Tuning a nanobody against a bacterial DUF4186 protein

The target is a bacterial DUF4186 domain-containing protein, or possibly one domain of it: MRNLDTLFAVLAKSTFRAGFQLNARDLAYLQEKGLAQVLTHAEDFVQKRLAPAVIENEGKQTPMRGHPVFVAQHATACCCRGCLQQWHAIPQGRELTLDEQAYVVVVLERWLQTYVK

The starting binder is a nanobody: EVQLVESGGGVVQPGGSLRLSCAASGFPFEYYYMSWVRQAPGKGPEWVSSINPFGTIILYADSVKGRFTISRDNSKNTLYLQMNSLRPEDTALYYCARDRFYSGFGYPGGYYDHSSQGTLVTVSS

Predicted starting complex, target first:
């Protein structure tokens, strides 16, 4: 797990990661539902799609579009267990701890809140 | 080991103020939603207030809105509740709790997985 200010400074230097932005549809969805509700979706996605020790679609767990959280996951390198290991120092091969799941959601919240007044 | 230790309770007259503190240890405090909960004599627990990791999402129960202020200092791993304009009906055991789920409008989001023992606040003339 990383210090968030340090993480976001490093992410800003990645052309690939910095290139992810909410499109008009995802932004409208975020504005309509509100950040708090969207973050409950993020908790569910992290718990069900990232946390398990064994994941059927390893490397393909997160869709590229269709929800603001999916875009946030790609933008912050929280999209797969390989990315969590590389960018966040969270080991593969075991279930995410509760602290690690909370950390991922906080990373996503920080990225998403830049789109909310 | 997850620990939450509160302080700052006591006896105060109506209209008075108290500041509660909750010191957290054994977990990364900065990643968690935190809540204050109170339990009046003979009643069940009542949610008071919640705050997100960044202090940017804050919710209050209607009964305390405008009188109580929740805050946190992540550098000190400490949660606070400033209670102003206290009333006899605020008399309760106050405790802090760690919440995994974000609170929505109308209710804190779920099960608190850890809570403090509580500090008694008595408001009486």
């Amino acid at each position: 797990m990383r210090n968030l200010d340090t993480l976001f400074a490093v992410l800003a230097k990645s052309t690939f990661r910095a290139g992810f932005q909410l499109n008009a549809r995802d932004l409208a969805y975020l504005q309509e539902k509100g950040l708090a509700q969207v973050l409950t979706h993020a908790e569910d996605f992290v718990q069900k799609r990232l946390a398990p020790a064994v994941i059927e679609n390893e490397g393909k767990q997160t869709p590229m579009r269709g929800h603001p959280v999916f875009v946030a996951q790609h933008a912050t390198a929280c999209c797969c267990r390989g990315c969590l290991q590389q960018w966040h120092a969270i080991p593969q091969g075991r279930e995410l701890t509760l602290d690690e799941q909370a950390y991922v959601v906080v990373v996503l919240e920080r990225w998403l809140q830049t789109y909310v007044k | 080991e997850v620990q939450l230790v509160e302080s700052g309770g006591g006896v105060v007259q109506p209209g008075g103020s108290l500041r509660l503190s909750c010191a957290a240890s054994g977990f990364p405090f900065e990643y968690y939603y935190m809540s204050w909960v109170r339990q009046a004599p003979g009643k069940g627990p009542e949610w008071v207030s919640s705050i997100n990791p960044f202090g940017t999402i804050i919710l209050y129960a209607d009964s305390v809105k405008g009188r109580f202020t929740i805050s946190r200092d992540n550098s000190k791993n400490t949660l606070y509740l400033q209670m102003n304009s206290l009333r006899p009906e605020d008399t309760a055991l106050y405790y802090c709790a760690r919440d995994r789920f974000y609170s929505g409008f109308g209710y804190p989001g779920g099960y608190y997985d850890h809570s403090s023992q509580g500090t008694l606040v008595t408001v009486s003339s």

The site is mostly helical. It combines nonpolar target residues, including Ala36, Leu39, Ala102 and Val106, with the acidic Glu43, Asp99 and Glu109. All structures and binding effects described here come from computation, and none has been measured.

Numbering runs sequentially along each chain, without an antibody scheme, and residues belong to the binder unless marked as the target's. Each variant is built on and compared with the reference, the best design so far.

Q: What do F101L and Y102L do? Both original rings touch target Glu43, and Tyr102 also contacts target Leu39 and Val105 and hydrogen-bonds to target Glu109.

A: Predicted binding is about the same, so the reference stays. Leu101 still meets target Glu43, while Leu102 shifts to target Thr40. New contacts, from Tyr33 to target Glu109 and Phe105 to target Ala36, may offset the losses.

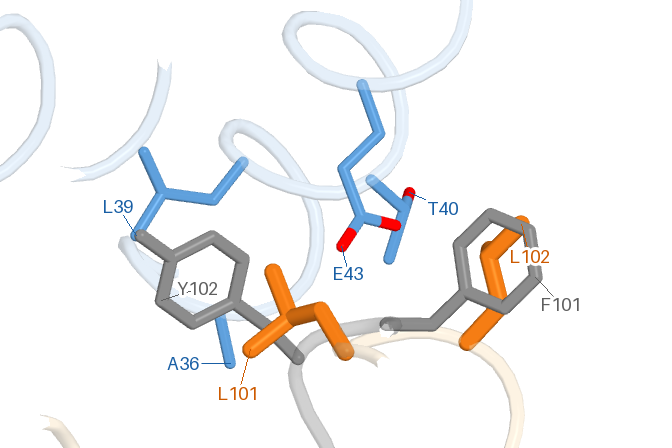
Y102L and F101L near target Leu39, Thr40 and Glu43, with the old binder overlaid on the new pose, old side chains gray, new ones orange and target residues blue. Throughout, dashed lines are the polar contacts of just the one model drawn; the discussion ignores those that don't recur across predictions.

Q: How about N52H with S103W? Asn52 hydrogen-bonds to target Glu109, while Ser103 has no steady partner.

A: The variant underperforms badly in silico and cannot be placed reliably on the target. Added bulk may be responsible, but there are no contacts to confirm it.

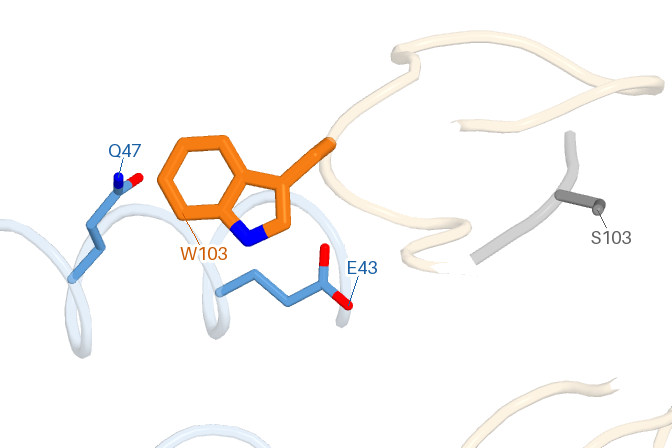
S103W overlaid on the earlier pose, beside target Glu43 and Gln47.

Q: What happens with Y31H and Y102D? Tyr31 lies against target Met1, Ala102, Tyr103 and Val106, and Tyr102 reaches target Glu43 and Glu109.

A: The pair is predicted to diminish binding sharply, and no dependable pose emerges. Aspartate could be repelled by those glutamates, though losing Tyr31 may matter as much.

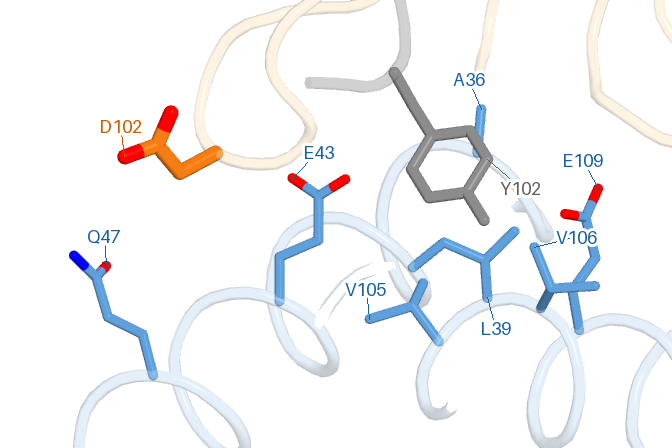
Y102D overlaid on the earlier pose, with target residues including Leu39, Glu43 and Glu109.

Q: And F27I with Y31T? Phe27 makes no lasting target contact, whereas Tyr31 covers the patch around target Tyr103.

A: This is computed to be highly unfavorable, leaving the binding mode uncertain. Threonine is probably too short for that patch, and F27I might disturb the loop.

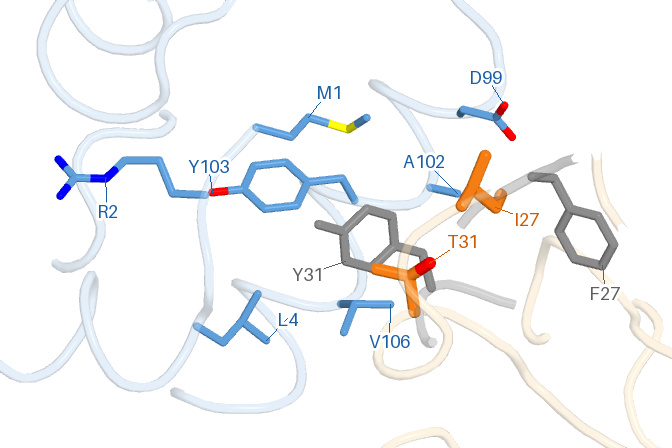
Y31T and F27I near target Met1, Ala102, Tyr103 and Val106.

Q: What about Y31Q and N52K, which replace that same tyrosine and the asparagine bonded to target Glu109?

A: The modelled interface deteriorates severely, with no trustworthy arrangement. Lysine could in principle pair with the glutamate, but any such attraction appears insufficient in this combination.

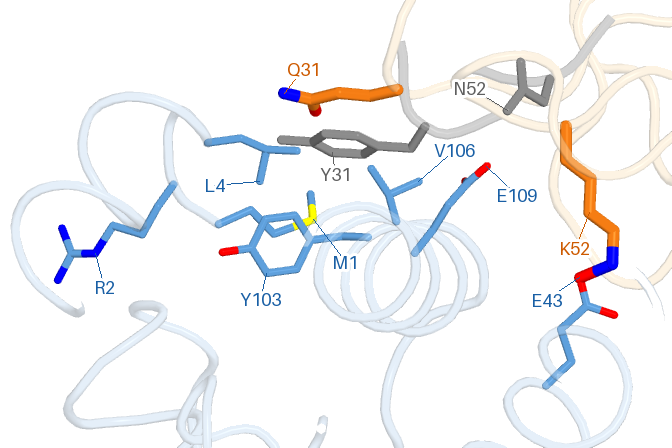
Y31Q and N52K with target Met1, Tyr103, Val106 and Glu109.

Q: What follows from Y102R and Y107S? Tyr102 spans target Leu39, Glu43, Val105 and Glu109, while Tyr107 has no stable contact.

A: The pair is predicted to boost binding and becomes the reference. Arg102 forms salt bridges with target Glu43 and Glu109, plus a backbone hydrogen bond with the former, although Tyr31 loses target Val106. Matching a positive charge to this acidic patch is the likely gain, but Ser107, still without a partner, could help indirectly.

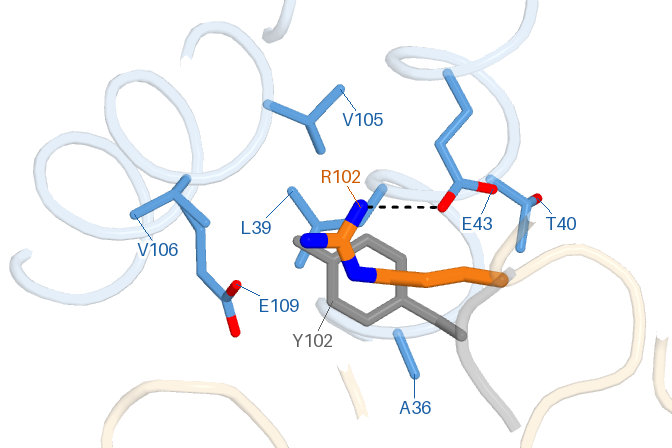
Y102R among target residues including Leu39, Glu43 and Glu109.

Q: How do P28R and Y32R fare? Pro28 rests on target Asp99, and Tyr32 hydrogen-bonds to it while touching target Ala102.

A: Predicted binding falls steeply, and the complex has no convincing pose. Shape may count for more than charge beside this aspartate.

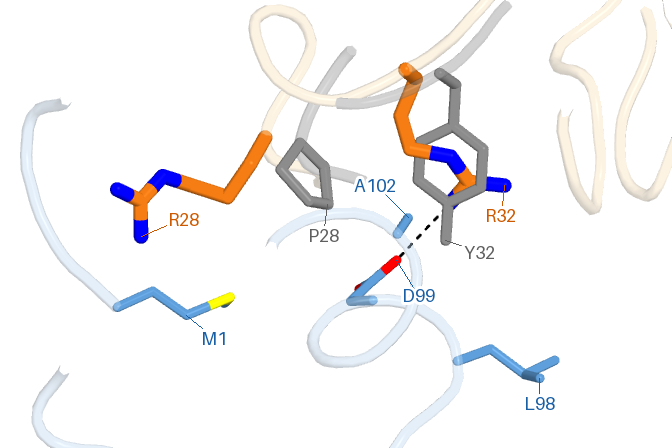
Y32R and P28R near target Met1, Leu98, Asp99 and Ala102.

Q: What of Y32W with F54K? Tyr32 bonds to target Asp99, and Phe54 sits against target Leu4, Val106, Glu109 and Arg110.

A: The variant underperforms in silico. Trp32 keeps the hydrogen bond and Arg98 gains a salt bridge to target Asp99, but Lys54 finds no steady partner and Thr56 loses its bond to target Gln113. Lost nonpolar packing at position 54 is a plausible cause.

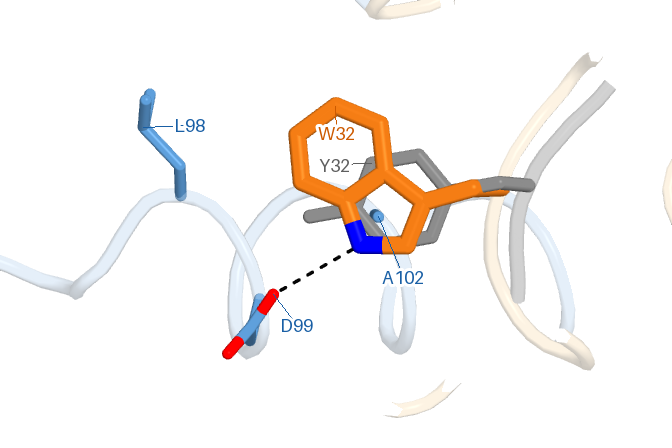
Y32W beside target Leu98, Asp99 and Ala102.

Q: What do Y33R and F105Y bring? In the current reference, Tyr33 hydrogen-bonds to target Glu109, and Phe105 only grazes target Ala36.

A: The modelled interface improves, and both mutations are carried forward. Tyr105 settles against target Ala36, Tyr31 regains target Val106, and Phe101 leans on target Glu43. Arg33 has no persistent contact, so the benefit may lie in snugger packing, though neither mutation is tested alone.

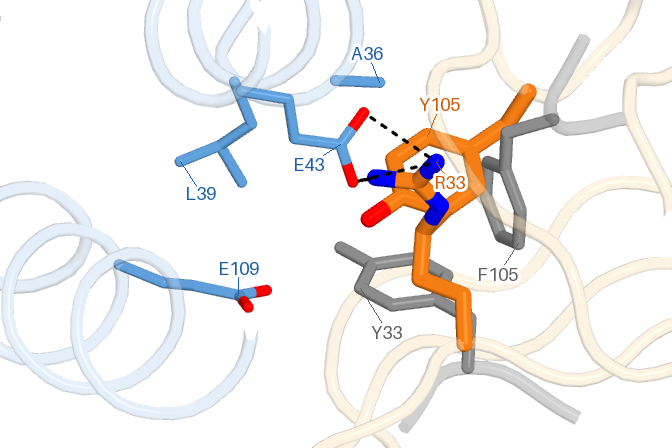
F105Y and Y33R with target Ala36, Leu39, Glu43 and Glu109.

Q: How does the design respond to Y31G and G104Q? Tyr31 covers its patch around target Tyr103, and Gly104 just brushes target Thr40.

A: The result is computed to be strongly unfavorable, without a reliable placement. Position 31 loses its whole side chain, and both mutations could alter loop flexibility.

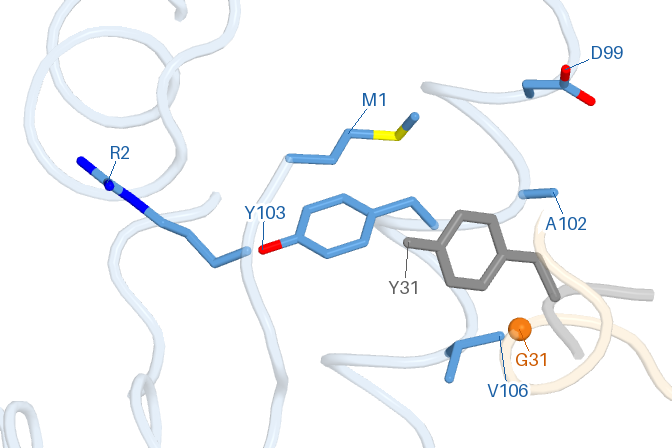
Y31G near target Met1, Ala102, Tyr103 and Val106.

Q: What about P53F and F54M? Both original residues touch target Val106, and Phe54 also reaches target Leu4, Glu109 and Arg110.

A: The variant underperforms by a wide margin in silico. Phe53 contacts target Val106 and Glu109, but Met54 retains only target Glu109 and Arg110, and Arg102 loses its backbone bond with target Glu43. A large ring in place of proline may shift the loop.

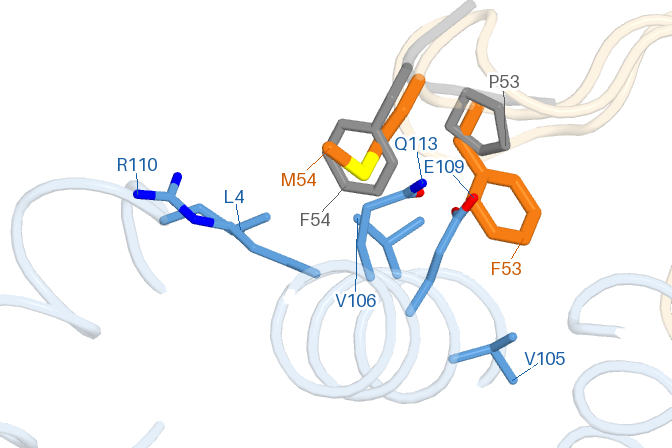
F54M and P53F with target Leu4, Val106, Glu109 and Arg110.

Q: And P53H with I57R? Pro53 rests on target Val106, and Ile57 on target Leu35.

A: They are predicted to diminish binding greatly, and the pose is unresolved. Polar side chains probably suit these nonpolar partners poorly.

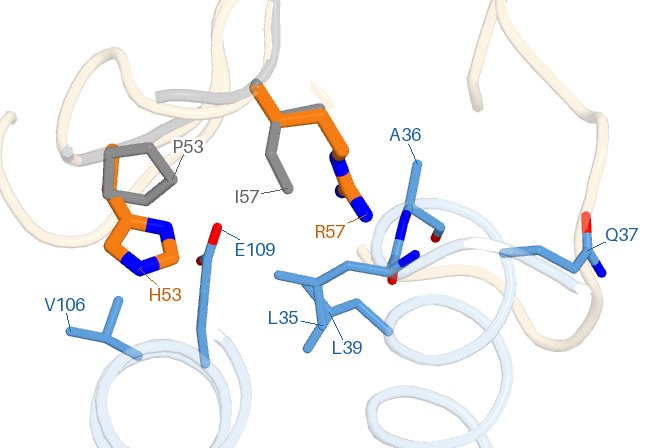
I57R and P53H overlaid on the earlier pose, near target Leu35, Ala36 and Val106.

Q: What comes of P53T and Y105R, where the old residues touch target Val106 and Ala36, respectively?

A: Computed binding is essentially level, and the reference is kept. Thr53 preserves its contact, suggesting that a compact substitute fits. Arg105 disengages and Tyr31 loses target Val106, so the contacts do not explain why there is no clear cost.

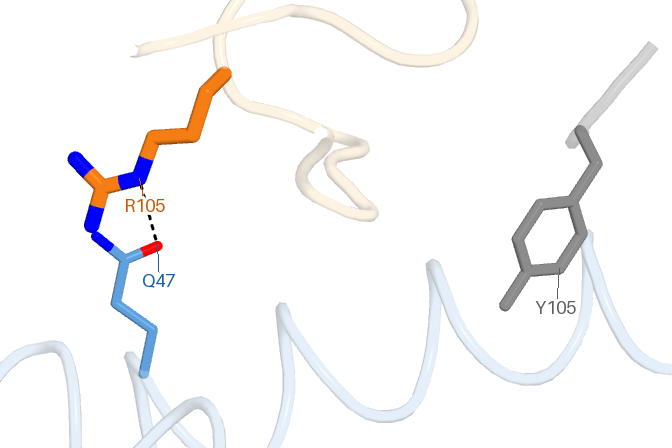
Y105R near target Gln47, with the old binder overlaid on the new pose.

Q: What do F54L and F101A change? Phe54 contacts target Leu4, Val106, Glu109 and Arg110, while Phe101 meets target Glu43 through packing and a backbone hydrogen bond.

A: This variant outperforms the reference in silico and replaces it. Leu54 keeps all those partners except target Leu4, and Ala101 hardly reaches target Glu43. Thr56 switches its hydrogen bond from target Gln113 to target Glu109, Tyr32 and Ile57 gain packing on target Asp99 and Ala36, respectively, and Arg102 loses its backbone bond. Smaller side chains may let the binder reseat.

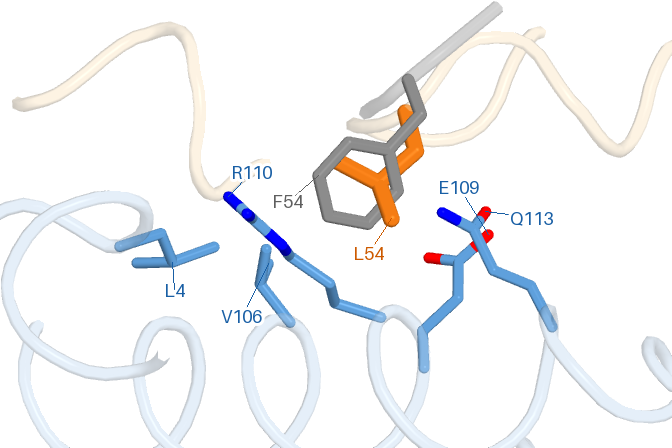
F54L with target Leu4, Val106, Glu109, Arg110 and Gln113.

Q: What about G55S and S103G, at positions with no steady target contact?

A: The pair is computed to be favorable and is kept. Neither new residue engages the target, but Thr56 now touches target Gln113 and Tyr105 reaches target Val105. The effect is probably indirect, through loop shape.

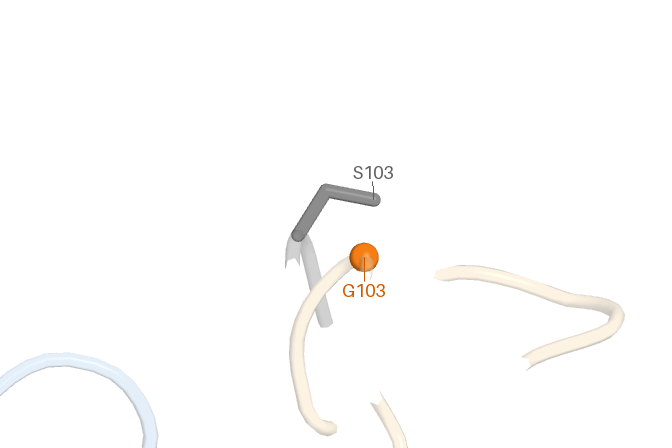
S103G, with no target residue close enough to draw.

The best design carries Y33R, F54L, G55S, F101A, Y102R, S103G, F105Y and Y107S. It far outperforms the start in silico and has a confidently modelled interface.

Its sequence is: EVQLVESGGGVVQPGGSLRLSCAASGFPFEYYRMSWVRQAPGKGPEWVSSINPLSTIILYADSVKGRFTISRDNSKNTLYLQMNSLRPEDTALYYCARDRARGGYGSPGGYYDHSSQGTLVTVSS

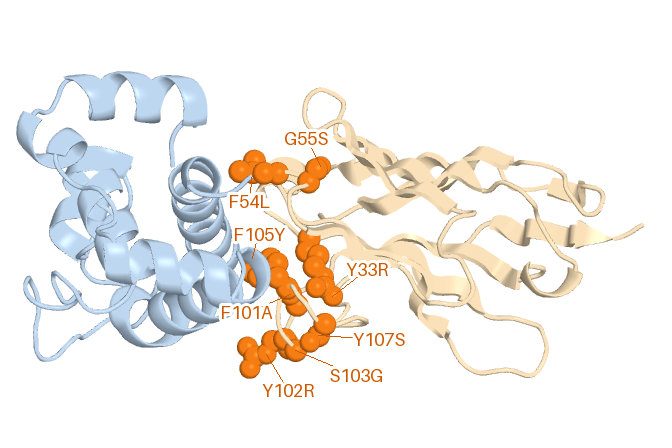
The final complex, with the target pale blue, the binder pale orange and side chains that differ from the start as orange spheres.

What does this target want? The predictions favor tyrosine at position 31 over target Met1, Ala102, Tyr103 and Val106, with Pro28 and Tyr32 at target Asp99. They favor a compact residue at 53 and a nonpolar one such as leucine at 54 against target Val106, hydrogen bonds from Asn52 and Thr56 to target Glu109, and Tyr105 against target Ala36, Leu39 and Val105. Arginine at 102 appears to suit the target's glutamates, although its salt bridges are not among the final design's steady contacts.

The predictions argue against replacing Tyr31 or Asn52, and against large rings at 53, lysine at 54, aspartate at 102 or paired arginines at 28 and 32. Each warning rests on mutations made in pairs, so blame for any single one remains an inference.